The target is a glycosyltransferase 2-like domain-containing protein from a marine sediment metagenome.

Target sequence: MVYGILKLIDKSNKEIGKWDPGQIGYRELQKRNPIANPATMFRMDTVRQIGGYDEEIEHGEDYYLNLAISKRNPILYAPFIVAHYRHHSGMDSIGRDYTKWDKMIREKVLSL

Starting minibinder: MEKEEYIDMLINNGVLKSESARERFREKATERIEQMKEQGASEVAIFFAIALIMLDIWDEEQQ

Predicted complex (target, then binder):
Amino acid sequence: MVYGILKLIDKSNKEIGKWDPGQIGYRELQKRNPIANPATMFRMDTVRQIGGYDEEIEHGEDYYLNLAISKRNPILYAPFIVAHYRHHSGMDSIGRDYTKWDKMIREKVLSL
Amino acid sequence: MEKEEYIDMLINNGVLKSESARERFREKATERIEQMKEQGASEVAIFFAIALIMLDIWDEEQQ
């Protein structure tokens, strides 16, 4: 997979920030998912090799894919903006607790 | 951006361990960059295209 920097814009296309995960790998992904899905690209052969998404995962499907790929495959960092993301006030998921989904995802990938 | 800048960014990731793999990457990436620039592709599209070439070479070397 390849991932890069996400530019955050408001409803008027004004820049309000950047999301830059830096160069990371499997070790960092075991702890959290700093990679923004809009700023990623995957090799389809690699996605097929890991069996695609797991149907039991209802939340954090992108985290599962990133973690599963990074376990045995290199992931490449683009040190520049590769995508834009328009932020809306209702799009904040900080109040959602995904801790048990993240734990289940880590356990599933450990067994791969 | 110059061809060498894209290529060097990806080589510096350290993914390709062998000199021959890095040489194969430089050759294929140079050709793809020239083709995509002629077609008017963006710098992002070019970088992702040659990054996928590097991953293809890496995968072949695991065989």

All structures and effects on binding described here are computed predictions, not laboratory measurements.

The first trial changes Phe47 to Gln, Phe48 to Tyr and Leu55 to Tyr in the binder's third helix, and the modelled interaction gets weaker. Tyr48 keeps the old ring's partners, but Gln47 loses target Ala78, and Tyr55 gives up target Leu76 while gaining a hydrogen bond to the Pro74 backbone. Lost nonpolar packing may outweigh that gain. The starting sequence remains the working design.

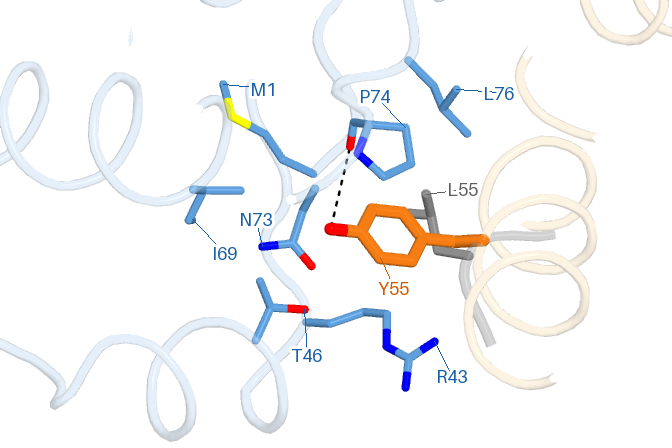
Leu55 to Tyr, with the old side chain gray, the new one orange and target residues, including Met1, Arg43, Pro74 and Leu76, blue. In every panel, a dashed line is a polar contact in that particular model; some don't hold up in repeat predictions, and the text doesn't count them.

In the first helix, Leu10 to Thr and Asn13 to Gly make the modelled interaction much weaker. Both original residues rest on target Leu76, and Asn13 hydrogen-bonds to target Gln23. Smaller replacements probably leave that patch uncovered, although the binder can no longer be placed reliably.

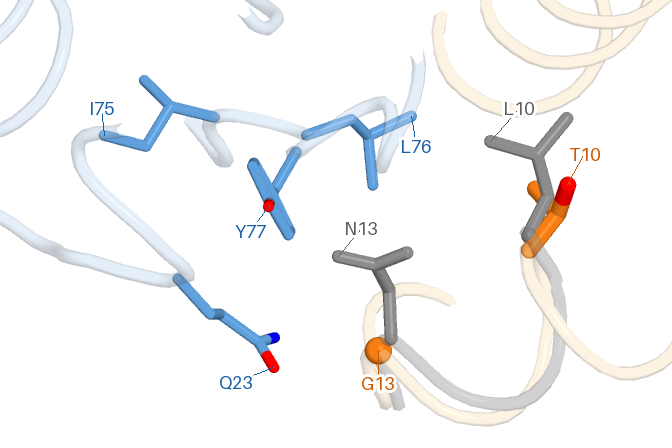
Asn13 to Gly and Leu10 to Thr beside target Gln23, Leu76 and Tyr77.

With Phe47 to Asn, Leu55 to Ser and Asp56 to Asn, the modelled interaction weakens sharply. The new arrangement is uncertain, but the substitutions remove two hydrophobic interface side chains and the charge that pairs with target Arg43.

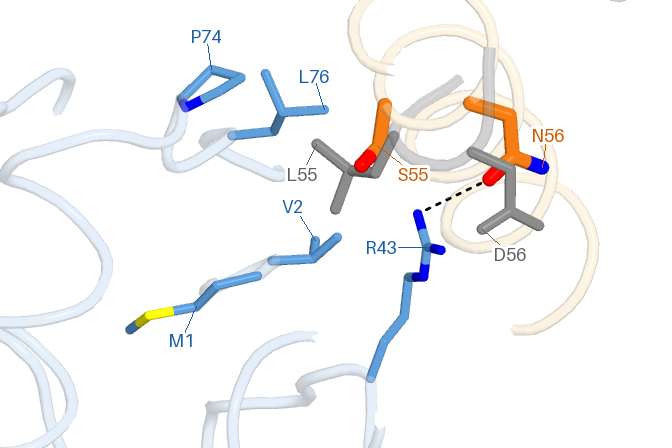
Leu55 to Ser and Asp56 to Asn near target Met1, Arg43 and Pro74.

The next trial combines Asn13 to Phe, Leu55 to Phe and Asp59 to Ala, giving a weaker modelled interaction. The new side chains cannot supply Asn13's hydrogen bond to target Gln23 or Asp59's salt bridge to target Arg43. Without a dependable structure, the cause stays open.

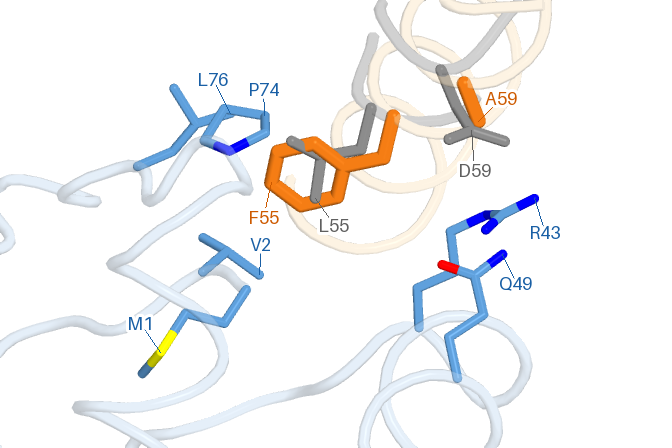
Leu55 to Phe and Asp59 to Ala near target Arg43, Pro74 and Leu76.

Changing Asn13 to Val, Met54 to Leu and Leu55 to Gln leaves the modelled interaction far weaker. All three original residues touch target Leu76, so disturbed packing around it is a plausible cause, though no clear binding geometry emerges.

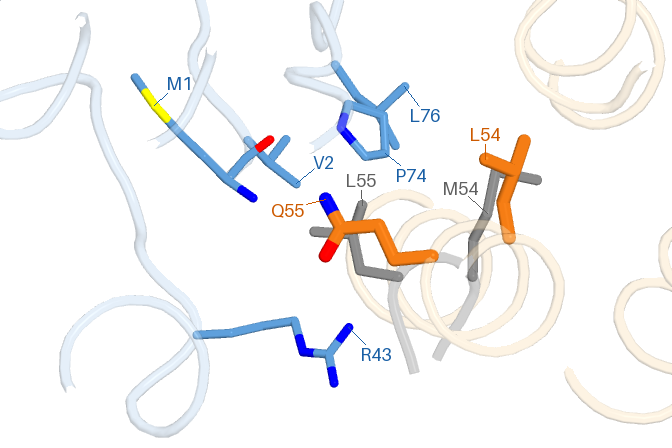
Leu55 to Gln and Met54 to Leu beside target Met1, Pro74 and Leu76.

After Phe47 to Tyr, Leu52 to Lys and Leu55 to Ala, the modelled interaction is again much weaker. Leu52 lies against target Met41 and Arg43, where lysine would bring like charges together, and alanine lacks Leu55's reach. Both explanations are tentative because the binder's position is unresolved.

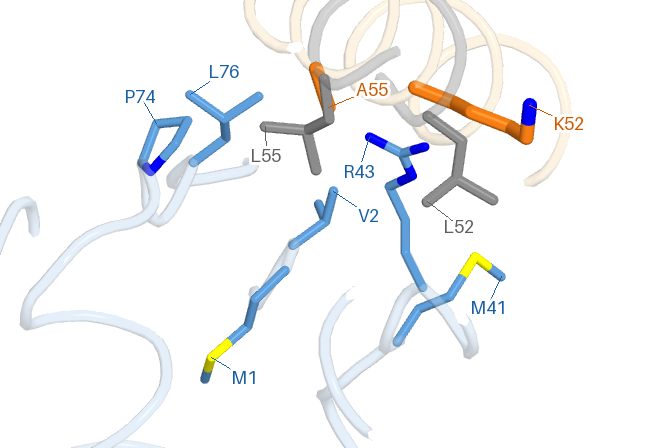
Leu55 to Ala and Leu52 to Lys with target Met41, Arg43 and Leu76.

Phe48 to Ile with Asp56 to Tyr leaves the modelled interaction essentially unchanged, and neither is kept. Ile48 holds target Met41 but loses Val2 and Val82, while binder Leu52 picks up Val2. Tyr56 only grazes target Arg43, suggesting that the former salt bridge is dispensable here.

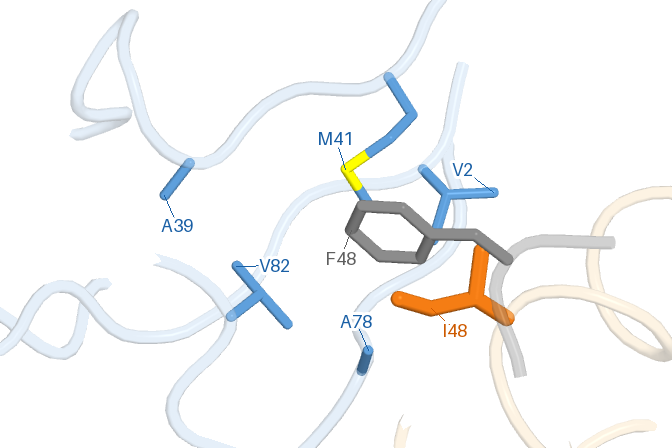
Phe48 to Ile among target Val2, Met41 and Val82.

When Phe48 to Met is paired with Leu52 to Phe, the modelled interaction gets stronger. Met48 retains target Val2 and Met41 while releasing Val82. One helical turn along, Phe52 keeps target Met41 and Arg43 and adds Val2. A flexible chain beside a broad ring may fit this largely nonpolar patch better, though neither substitution is tested alone. Both enter the working design.

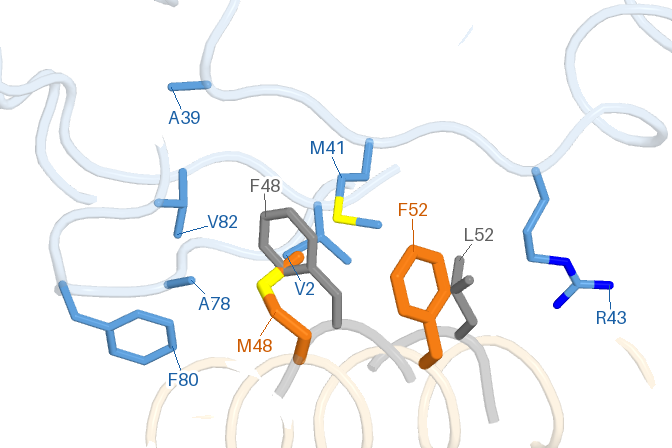
Phe48 to Met and Leu52 to Phe with target Val2, Met41, Arg43 and Val82.

A trial of Tyr6 to Leu, Asn12 to Lys and Asn13 to Gln in the first helix strengthens the modelled interaction, and all three are carried forward. Where Asn13 only hydrogen-bonds to target Gln23, Gln13 lies against target Gln23, Leu76 and Tyr77 and bonds to the Tyr77 backbone. Its extra methylene plausibly supplies the reach. Leu6 gives up tyrosine's bond to that same backbone and its packing against target Ala78 and Pro79, while position 12 has no lasting contact before or after.

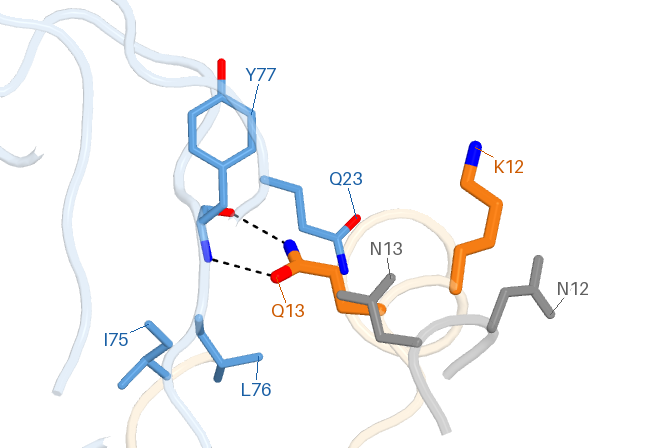
Asn13 to Gln and Asn12 to Lys with target Gln23, Leu76 and Tyr77.

Back in the third helix, Glu43 to Val, Val44 to Leu and Leu55 to Gln weaken the modelled interaction. Leu44 gains target Val82, but Val43 loses target Phe80. Gln55 exchanges packing against target Met1, Pro74 and Leu76 for a hydrogen bond to the Met1 backbone, probably a poor trade on a hydrophobic surface.

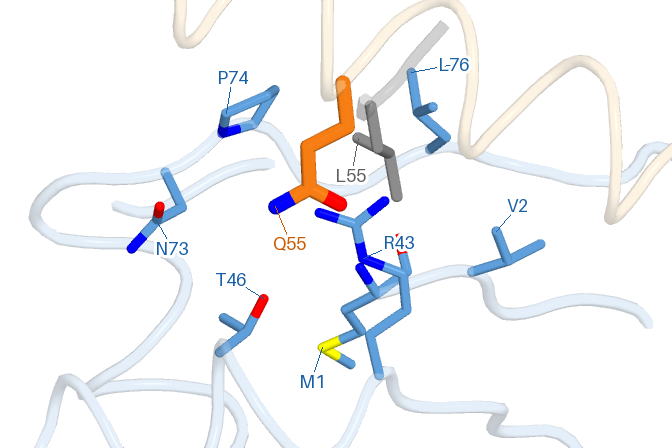
Leu55 to Gln among target Met1, Pro74 and Leu76.

Gln13 to Ser, Val15 to Asn and Ala51 to Gly produce a far weaker modelled interaction. Serine loses the bond to target Tyr77, Asn15 in the binder's loop keeps target Pro74 but not Leu76, and Gly51 loses target Val2. Glycine may also destabilize the third helix.

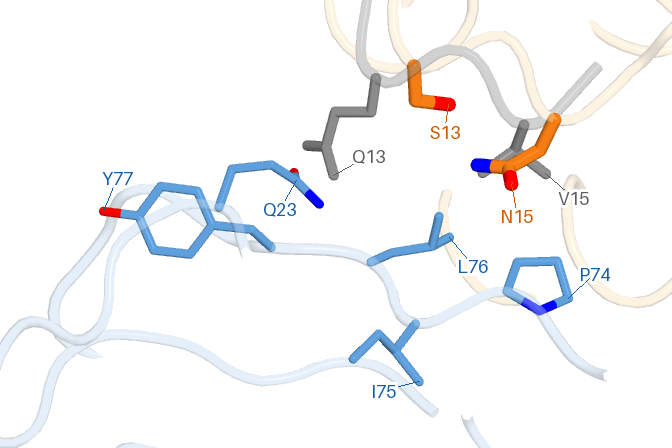
Gln13 to Ser and Val15 to Asn beside target Pro74, Leu76 and Tyr77.

With Ser20 to Arg, Arg26 to Ile and Asp59 to Ala, the modelled interaction grows stronger, and the working design takes all three. Positions 20 and 26, in the second helix, have no persistent target contact in either form, and Ala59 forfeits the salt bridge to target Arg43. The contacts do not explain this gain.

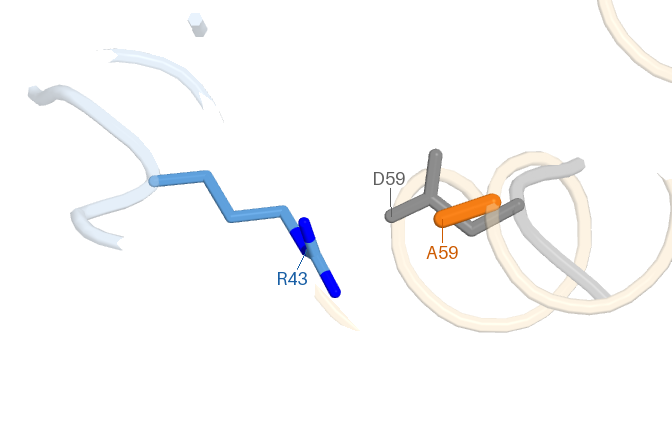
Asp59 to Ala beside target Arg43.

Next come Leu10 to Arg, Gln13 to Ser and Phe47 to Val, which greatly weaken the modelled interaction. Arg10 stays on target Leu76 and bonds to the Tyr77 backbone, but Ser13 disengages, and Val47 keeps target Phe80 while losing Ala78 and Pro79. The new bond apparently cannot compensate for the lost coverage.

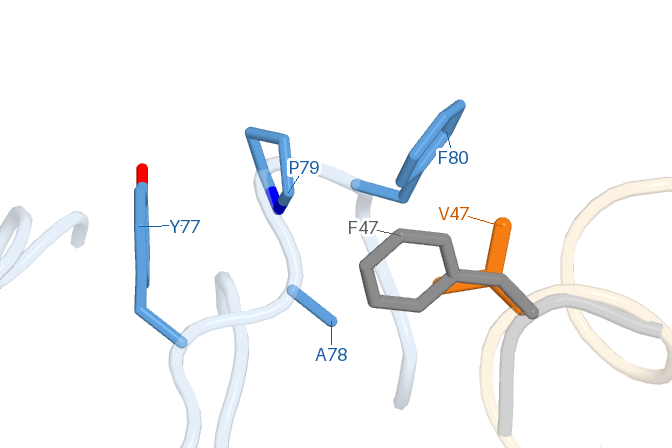
Phe47 to Val with target Ala78, Pro79 and Phe80.

Combining Leu10 to Tyr, Phe47 to Ala and Leu55 to Met yields a weaker modelled interaction. Tyr10 still meets target Leu76, but Ala47 loses target Ala78 and Pro79, and Met55 loses target Pro74 and Leu76. Shape may therefore matter at position 55, in addition to hydrophobicity.

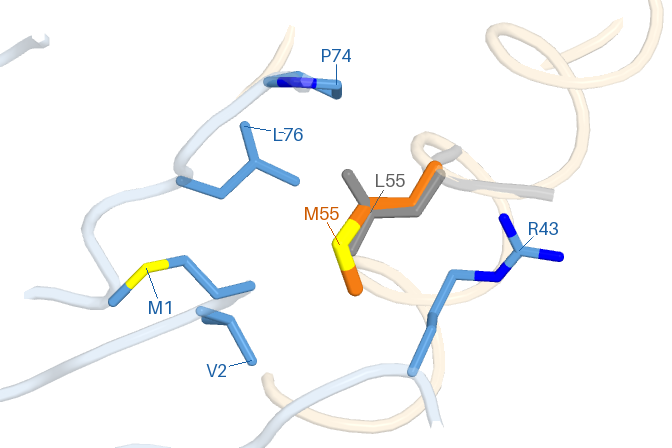
Leu55 to Met among target Met1, Arg43, Pro74 and Leu76.

Following Leu6 to Ala, Leu10 to Val and Gln13 to Val, the modelled interaction becomes much weaker. Leu6 has little contact to lose, but Val10 falls short of target Leu76. Val13 touches that leucine, yet its side chain cannot hydrogen-bond to target Tyr77. The first helix seems to need longer side chains here.

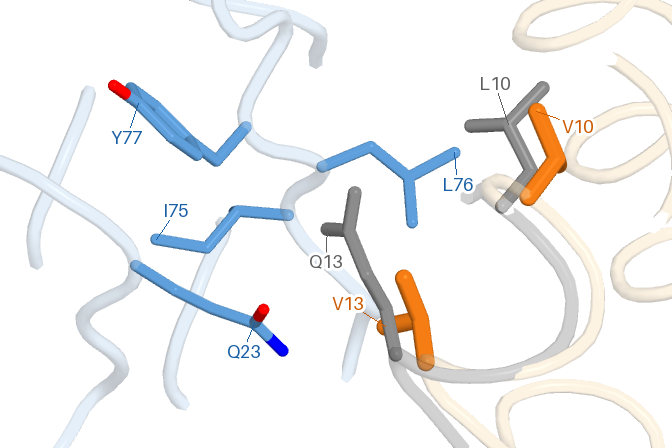
Gln13 to Val and Leu10 to Val near target Gln23, Leu76 and Tyr77.

In the second helix, Ala21 to Glu, Glu31 to Ala and Gln35 to Glu leave the modelled interaction about the same and are not adopted. None of these positions engages the target consistently, before or after substitution.

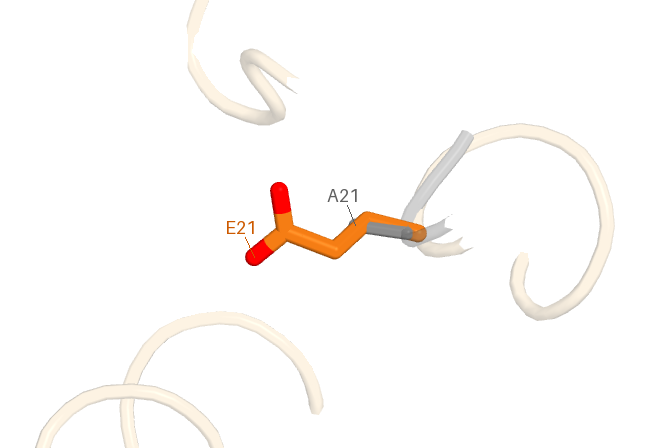
Ala21 to Glu, with no target residue near enough to be drawn.

The best design overall is thus the working design carrying Tyr6 to Leu, Asn12 to Lys, Asn13 to Gln, Ser20 to Arg, Arg26 to Ile, Phe48 to Met, Leu52 to Phe and Asp59 to Ala. Its modelled interaction is far stronger than the starting design's, and its interface is predicted with confidence.

Final sequence: MEKEELIDMLIKQGVLKSERARERFIEKATERIEQMKEQGASEVAIFMAIAFIMLDIWAEEQQ

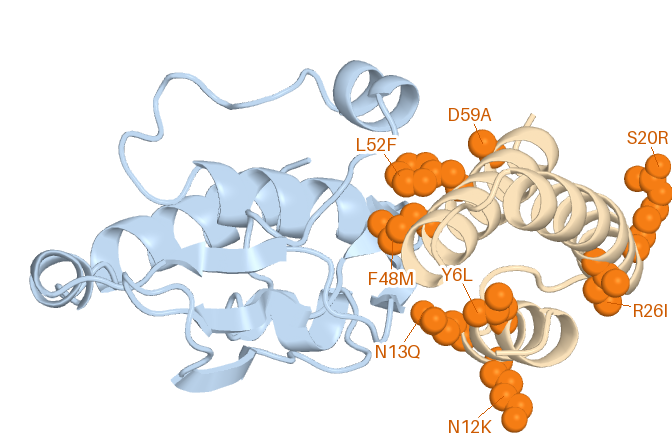
The final complex, with the target pale blue, the binder pale orange and side chains that differ from the start as orange spheres.

Against this target, the predictions favor a mainly hydrophobic face built from the binder's first and third helices. Binder Leu10, Val15, Met54 and Leu55 surround target Leu76, with binder Trp58 on the nearby Pro74. Binder Phe47 spans target Ala78, Pro79 and Phe80, while binder Met48, Ala51 and Phe52 cover the patch around target Val2 and Met41. At position 13 they favor glutamine, long and polar enough to bond to the target's Tyr77 backbone. Salt bridges to target Arg43 appear less important.

The predictions disfavor shortening the side chains at positions 10 and 13 or trading nonpolar packing for an isolated hydrogen bond. Every trial that replaces Leu10, Phe47 or Leu55 weakens the modelled interaction, so these binder residues are best kept, although each is only ever changed alongside others.